# A nanobody against initiation factor IF-1, one change at a time

## The target and its site

What is the target? It is translation initiation factor IF-1 from Verrucomicrobiota, possibly one domain of the full protein. IF-1 is a small bacterial protein that helps the ribosome begin making proteins.

Target sequence: MRGVTENFALDARLTAVLNNTAFRAELANGHAFTAFAGRDDEPRAAGLVPGARVRVEMSPYDMSRGRILFEEKAKT

Which part of it does the binder face? The site combines strand residues (Phe8, Ala9, Leu10, Leu27, Gly30, His31 and Arg55) with loops around Met1 to Thr5, Ala28 to Asn29 and Pro60 to Met63. It is partly greasy, partly polar, with exposed backbone.

What is the binder? It is a nanobody, a single antibody domain that usually binds through three loops, CDR1 to CDR3. Its residues are numbered sequentially along the chain.

Starting binder: DVQLVESGGGLVQPGGSLRLSCAYSGSIYSIVIVDWYRQAPGKERELVAGIPLRSRDPADSTNYADSVKGRFTISRDSAKNTVYLQMNSLKPEDTAVYYCNALAPVGGEGYFYWGQGTQVTVSS

The two are predicted to dock like this:
Amino acid sequence: MRGVTENFALDARLTAVLNNTAFRAELANGHAFTAFAGRDDEPRAAGLVPGARVRVEMSPYDMSRGRILFEEKAKT
Amino acid sequence: DVQLVESGGGLVQPGGSLRLSCAYSGSIYSIVIVDWYRQAPGKERELVAGIPLRSRDPADSTNYADSVKGRFTISRDSAKNTVYLQMNSLKPEDTAVYYCNALAPVGGEGYFYWGQGTQVTVSS
Repeated sequence: MRGVTENFALDARLTAVLNNTAFRAELANGHAFTAFAGRDDEPRAAGLVPGARVRVEMSPYDMSRGRILFEEKAKT
Repeated sequence: DVQLVESGGGLVQPGGSLRLSCAYSGSIYSIVIVDWYRQAPGKERELVAGIPLRSRDPADSTNYADSVKGRFTISRDSAKNTVYLQMNSLKPEDTAVYYCNALAPVGGEGYFYWGQGTQVTVSS
């Protein structure tokens, strides 16, 4: 049986702001990594502060970084 | 499911060495990283060292707490399904229960699995 190759999601907590789109973060077990926002999400990322809880997407092949997942807003 | 069993703890004098083992079983091909944590009495559990199992660059993939850099080394033996923590130059402040932890995705969600822990006591 071969291992998981797909990206996966999990909760993280931001610990520091690096810039408008990048942050230090920790997983629930304390694993530290760089959380980042995609270009389209920069306005929502700019308001994040240390202590914020976010969902991140991570690759099984690179546990040093994760992409912050922002929920889609309802349009009605 | 992933199961983890730690071993190799014990009593050692300051300056001594121990090697901890974390044997993993179950859905082992789902594991993306194995970490060692420790918890001293009255303190929060803290990361000691971590080794991603899927990274192609070991220098980029392993990490260490500042308090153990240069003294502790994390490694793996994939043939034995085991991650090791070599602890050299032990100090009394290294006294703690040491736990291993695995992150393994299921259905696109990451889950953590913990072992039962092994006691390390550094005392003169």

How should the results be read? Structures and rankings alike are computed, not measured, and only experiments could confirm any binding. Each mutant is compared with the parent, the best-ranked design so far, and replaces it only by ranking better.

## F112V

What happens when Phe112, in the binder's CDR3, becomes valine?

The F112V mutant ranks worse, so the parent stays as it is. Phe112 lies against the target's Leu10, Leu27, Ala28 and Asn29, while Val112 keeps only Ala28 and Asn29. Several neighboring contacts also shift. A likely reason is that valine, smaller and without an aromatic ring, covers less of this surface.

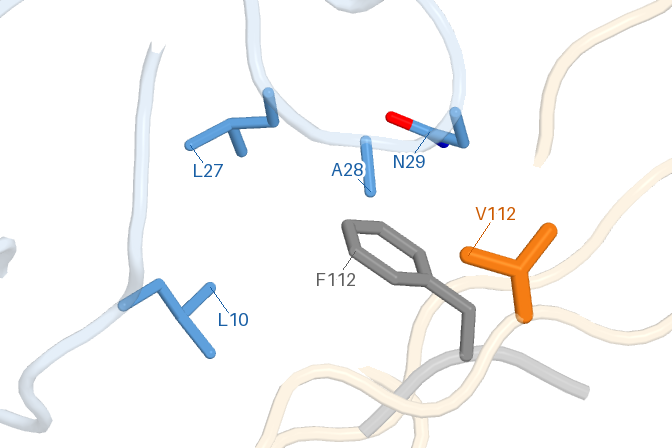
Close-up of F112V, with the old side chain in gray, the new one in orange and target residues Leu10, Leu27, Ala28 and Asn29 in blue. Each close-up shows one of several predicted models, with close polar atoms joined by dashes; the text goes by what most predictions agree on, which may be fewer bonds.

## Y29N

Can Tyr29, in CDR1, be exchanged for asparagine?

The Y29N mutant ranks level with the parent and is not carried forward. The tyrosine side chain rests on the target's Met1; Asn29 touches Arg2 instead. The backbone hydrogen bond between position 29 and the target's Val4 survives, which may be why so different a side chain is tolerated, even though the binder's Asp35 loses its hydrogen bond to Asn29 of the target.

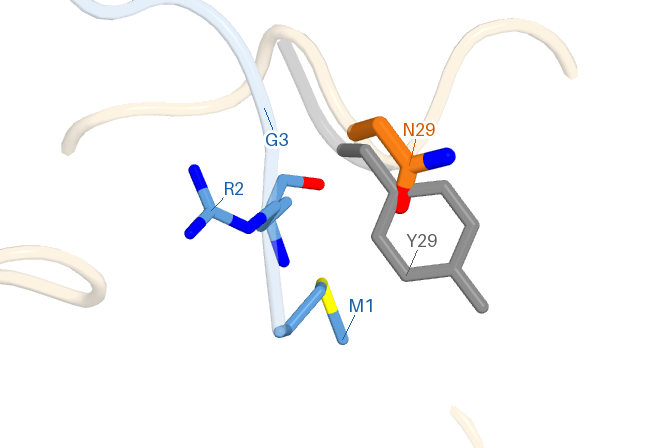
Close-up of Y29N, with target residues Met1, Arg2 and Gly3.

## R54Y

Does Arg54, in CDR2, do anything that a tyrosine cannot?

By rank, the R54Y mutant is about equal to the parent, which remains in place. Arg54 touches the target's Gly3 and Tyr61, and its side chain hydrogen-bonds to the backbone of Val4. Tyr54 gives up Gly3 and that hydrogen bond but lies against Pro60 and Tyr61. Aromatic contact with these two residues probably offsets the loss.

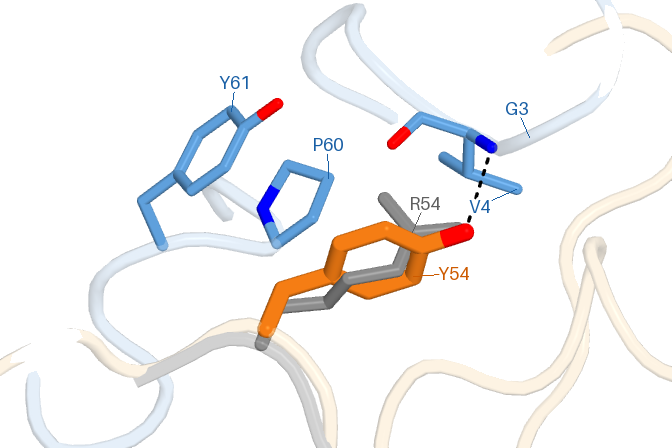
Close-up of R54Y, with target residues Gly3, Val4, Pro60 and Tyr61.

## F112H

What if Phe112 becomes histidine, which is aromatic but more polar?

The F112H mutant scores neither clearly above nor clearly below the parent, so Phe112 stays. His112 loses the contacts with the target's Leu10, Leu27 and Ala28, but keeps Asn29 and adds a hydrogen bond to it. Having both a ring and a polar group may compensate for the greasy contact given up.

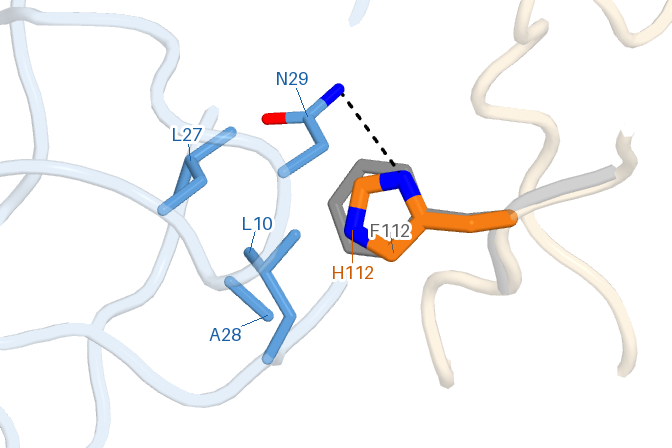
Close-up of F112H, with target residues Leu10, Leu27, Ala28 and Asn29.

## P52N

What does asparagine do in place of Pro52, in CDR2?

The P52N mutant ranks higher and becomes the new parent. Pro52 makes no lasting contact with the target, whereas the Asn52 side chain hydrogen-bonds to the backbone of the target's Pro60. The inference is simple: proline's side chain cannot form hydrogen bonds, and asparagine's can.

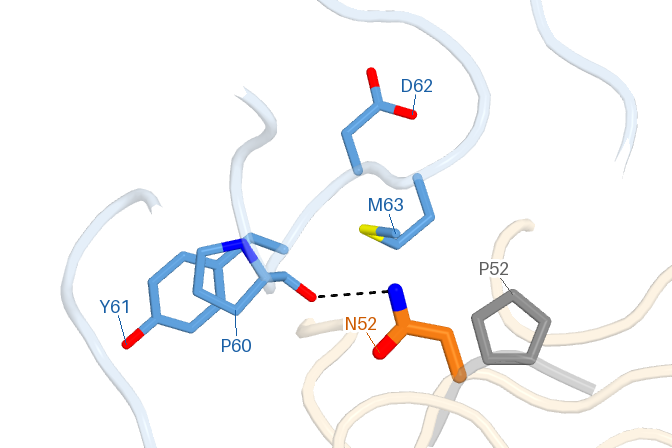
Close-up of P52N, with target residues Pro60, Tyr61, Asp62 and Met63.

## N52V

Would a greasy side chain serve at position 52, now that it holds asparagine?

The N52V mutant scores below the parent, and Asn52 is kept. Val52 reaches the target's Met63 but has no polar group to hydrogen-bond with the backbone of Pro60. That loss probably matters, though it is not isolated: the binder's Arg54, Leu103 and Trp114 each lose a contact too, while Ile33 gains one with His31.

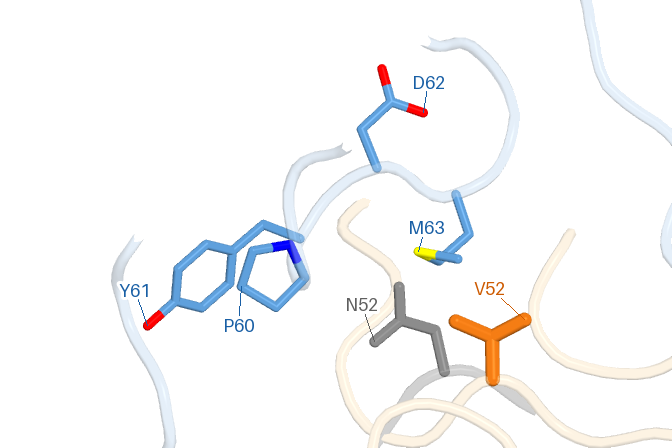
Close-up of N52V, with target residues Pro60, Tyr61, Asp62 and Met63.

## I33M

How does methionine compare with isoleucine at position 33, in CDR1?

Predicted affinity increases with I33M, and the mutant becomes the parent. Ile33 touches only the target's Met63; Met33 touches both Met63 and His31. Methionine's longer, more flexible side chain plausibly lets it cover both. Nearby, the binder's Tyr29 regains Met1 and Tyr37 reaches Gly30, so the benefit may not come from position 33 alone.

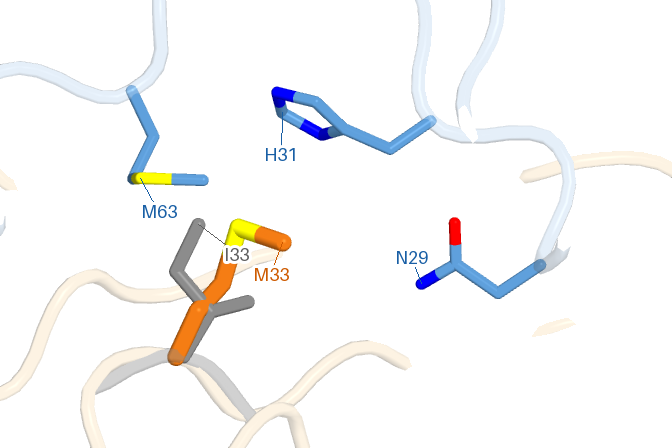
Close-up of I33M, with target residues Asn29, His31 and Met63.

## G110M

Gly110, in CDR3, has no side chain; what does methionine add there?

The G110M mutant ranks far worse and is dropped. Met110 does touch the target's Phe8 and Leu10, but the backbone hydrogen bonds that Gly110 and Gly108 form with Ala9 both disappear. So does the salt bridge from the binder's Glu109 to the target's Arg55. The added bulk probably disturbs how this stretch of the loop sits against the target.

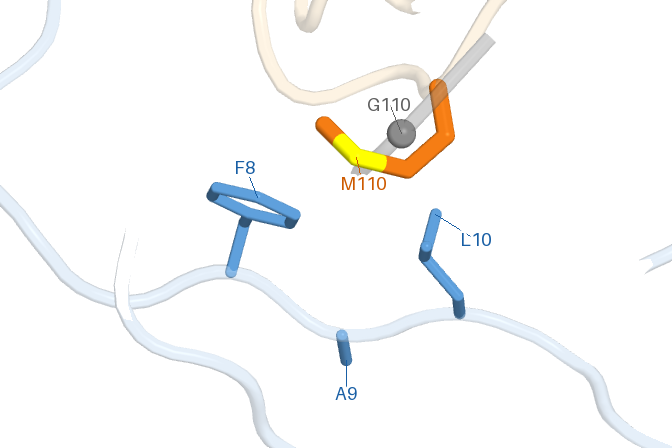
Close-up of G110M, with target residues Phe8, Ala9 and Leu10.

## G108L

Does Gly108, two residues earlier in CDR3, respond to a large greasy side chain?

G108L leaves the ranking about where it is, and the parent is retained. Leu108 keeps the backbone hydrogen bond with the target's Ala9 and adds contact with Glu6. A greasy side chain beside a charged one probably offers little, which would fit the flat result.

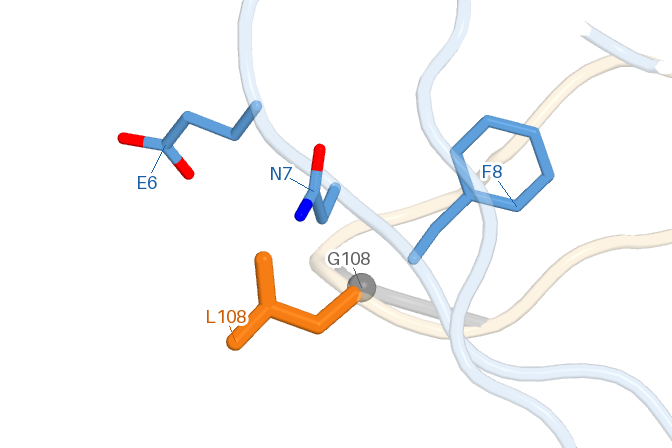
Close-up of G108L, with target residues Glu6, Asn7 and Phe8.

## Y29W

Is a larger aromatic residue any different from tyrosine at position 29?

The Y29W mutant ranks on a par with the parent, so Tyr29 remains. Trp29 still rests on the target's Met1, and a backbone hydrogen bond with Val4, absent in the current parent, returns. One aromatic side chain seems to stand in for the other here, and the extra bond brings no clear predicted gain.

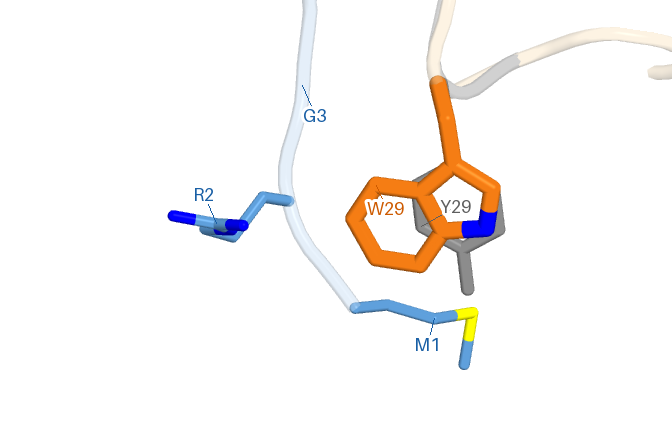
Close-up of Y29W, with target residues Met1, Arg2 and Gly3.

## R54L

If Arg54 becomes leucine, is greasy contact enough?

The R54L mutant ranks worse, and Arg54 stays. In this parent, Arg54 touches Gly3, Pro60 and Tyr61 of the target and hydrogen-bonds to both Tyr61 and the backbone of Val4. Leu54 keeps only the contacts with Pro60 and Tyr61. Leucine has neither arginine's polar group nor tyrosine's ring, which may be why it falls behind where R54Y held level.

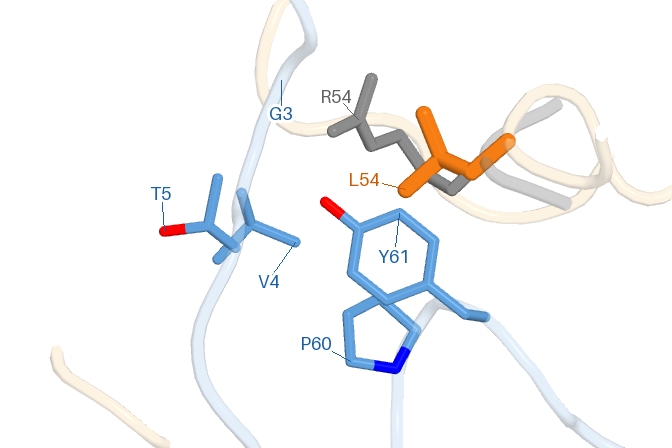
Close-up of R54L, with target residues Gly3, Val4, Thr5, Pro60 and Tyr61.

## F112D

What does a negative charge do at position 112?

Predicted affinity decreases with F112D, and the parent keeps its phenylalanine. Asp112 touches only the target's Asn29, losing Leu10, Leu27 and Ala28. A small, charged side chain without a ring is probably a poor match for a patch containing two leucines. The binder's Tyr29 also loses Met1.

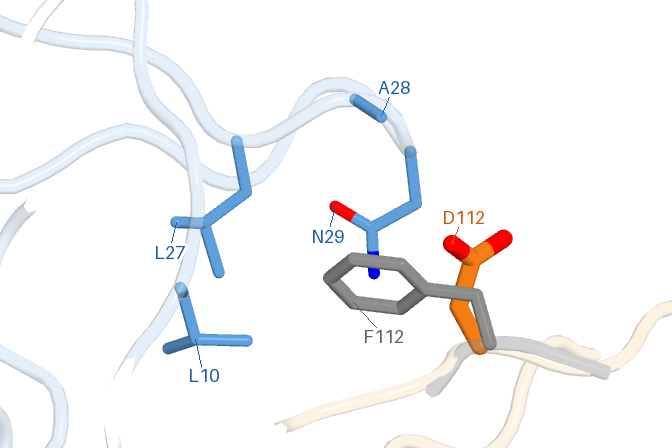
Close-up of F112D, with target residues Leu10, Leu27, Ala28 and Asn29.

## D35E

Asp35, in CDR1, already carries a negative charge; does a longer version of it differ?

The D35E mutant ranks better and is the new parent. Asp35 makes only marginal contact with the target's Asn29 and His31, while Glu35 hydrogen-bonds to both and lies against His31. The charge is unchanged, so the extra length is the likely reason.

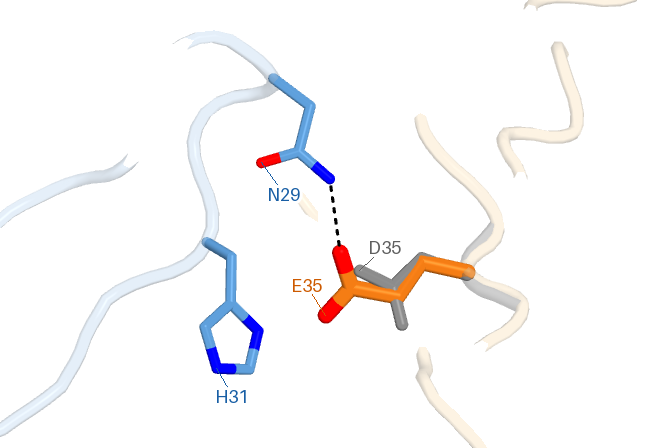
Close-up of D35E, with target residues Asn29 and His31.

## V32F

Is there room for phenylalanine at Val32, in CDR1?

The V32F mutant ranks far lower, and Val32 is kept. Val32 touches the target's Val4, Phe8, Pro60 and Met63; Phe32, though larger, keeps only Phe8 and Pro60. The binder's Arg54 and Pro105 lose contacts as well. The ring is probably too bulky for this spot and disturbs its neighbors.

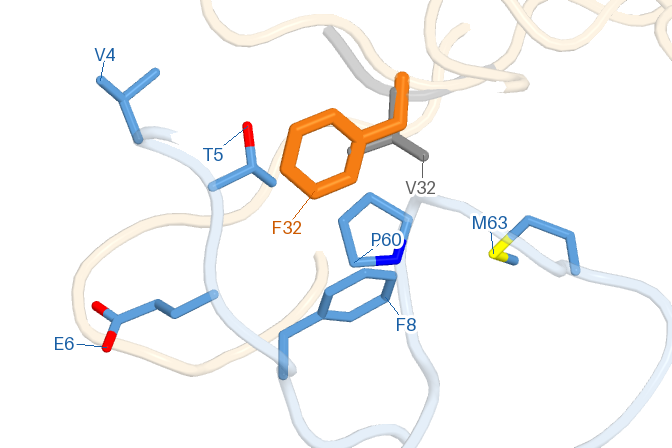
Close-up of V32F, with target residues Val4, Thr5, Glu6, Phe8, Pro60 and Met63.

## G108H

Does a polar side chain at position 108 change the picture?

G108H ranks about even with the parent, which is not replaced. His108 touches and hydrogen-bonds to the target's Glu6, and the backbone hydrogen bond with Ala9 remains. As with G108L, new contact at Glu6 brings no clear predicted benefit; the contacts do not show why.

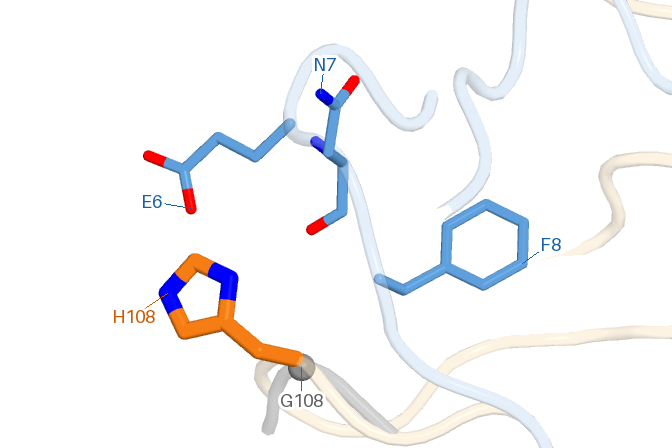
Close-up of G108H, with target residues Glu6, Asn7 and Phe8.

## P105R

Could a positive charge at Pro105, in CDR3, make use of the target's Glu6?

The P105R mutant shows no clear difference in rank, so Pro105 stays. Arg105 keeps Phe8, loses Val4, and gains contact with Glu6 and a hydrogen bond to its backbone. The binder's Arg54 turns to a salt bridge with Glu6 but gives up Gly3 and its hydrogen bond to Val4. Gains and losses probably cancel.

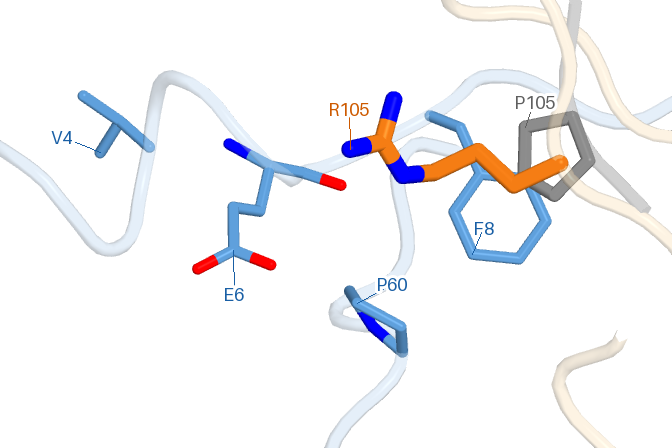
Close-up of P105R, with target residues Val4, Glu6, Phe8 and Pro60.

## L103W

What follows when Leu103, in CDR3, becomes the much larger tryptophan?

The L103W mutant scores far below the parent and is not adopted. Trp103 touches the same target residues as Leu103: Phe8, Leu10 and Met63. The only listed loss is the contact between the binder's Phe112 and Leu10, which hardly explains so large a drop. Poor accommodation of the extra bulk is possible, but unproven.

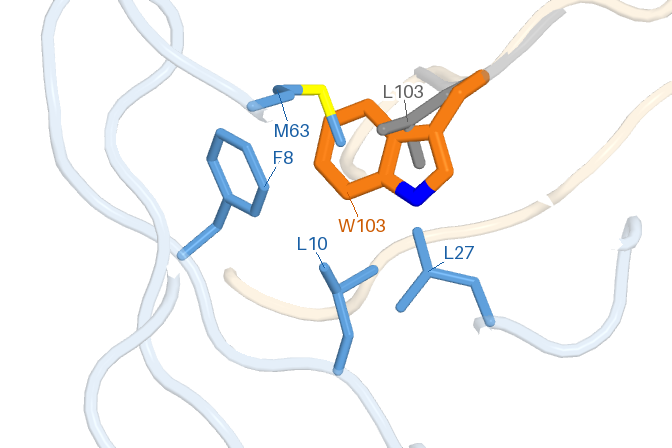
Close-up of L103W, with target residues Phe8, Leu10, Leu27 and Met63.

## The final design

Which design ranks best overall? It is the parent carrying P52N, I33M and D35E, and it ranks far better than the starting binder.

Final binder: DVQLVESGGGLVQPGGSLRLSCAYSGSIYSIVMVEWYRQAPGKERELVAGINLRSRDPADSTNYADSVKGRFTISRDSAKNTVYLQMNSLKPEDTAVYYCNALAPVGGEGYFYWGQGTQVTVSS

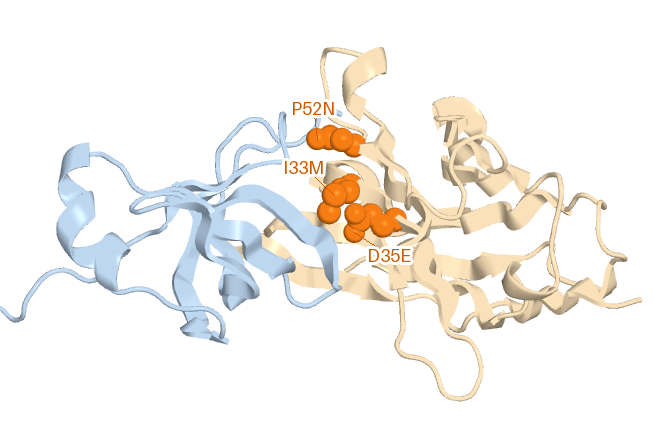
The whole final complex, with the target in pale blue, the binder in pale orange and the side chains that differ from the start as orange spheres.

## What this target wants from a binder

Where does the modelled interface gain most clearly? The predictions favor side chains that reach polar groups in the target's loops and nearby strand: asparagine at 52 for the backbone of Pro60, and glutamate at 35 for Asn29 and His31. At 33, methionine is favored over isoleucine, perhaps because it spans His31 and Met63.

What suits the greasy patches? Valine at 32 and leucine at 103 are favored, and the one larger aromatic tried at each ranks far worse. At 112, an aromatic side chain looks best: phenylalanine and histidine rank alike, while valine and aspartate fall behind.

Where is there freedom? Position 29 accepts tyrosine, tryptophan or asparagine, and 105 accepts proline or arginine. Position 54 accepts arginine or tyrosine, but not leucine without a predicted cost. Position 108 tolerates leucine or histidine, both of which keep its backbone bond to Ala9.

What is best avoided? The predictions speak against methionine at 110, where glycine accompanies backbone pairing with Ala9, and against assuming that more contact means better predicted binding. New contacts with Glu6 at 105 and 108 bring no clear gain.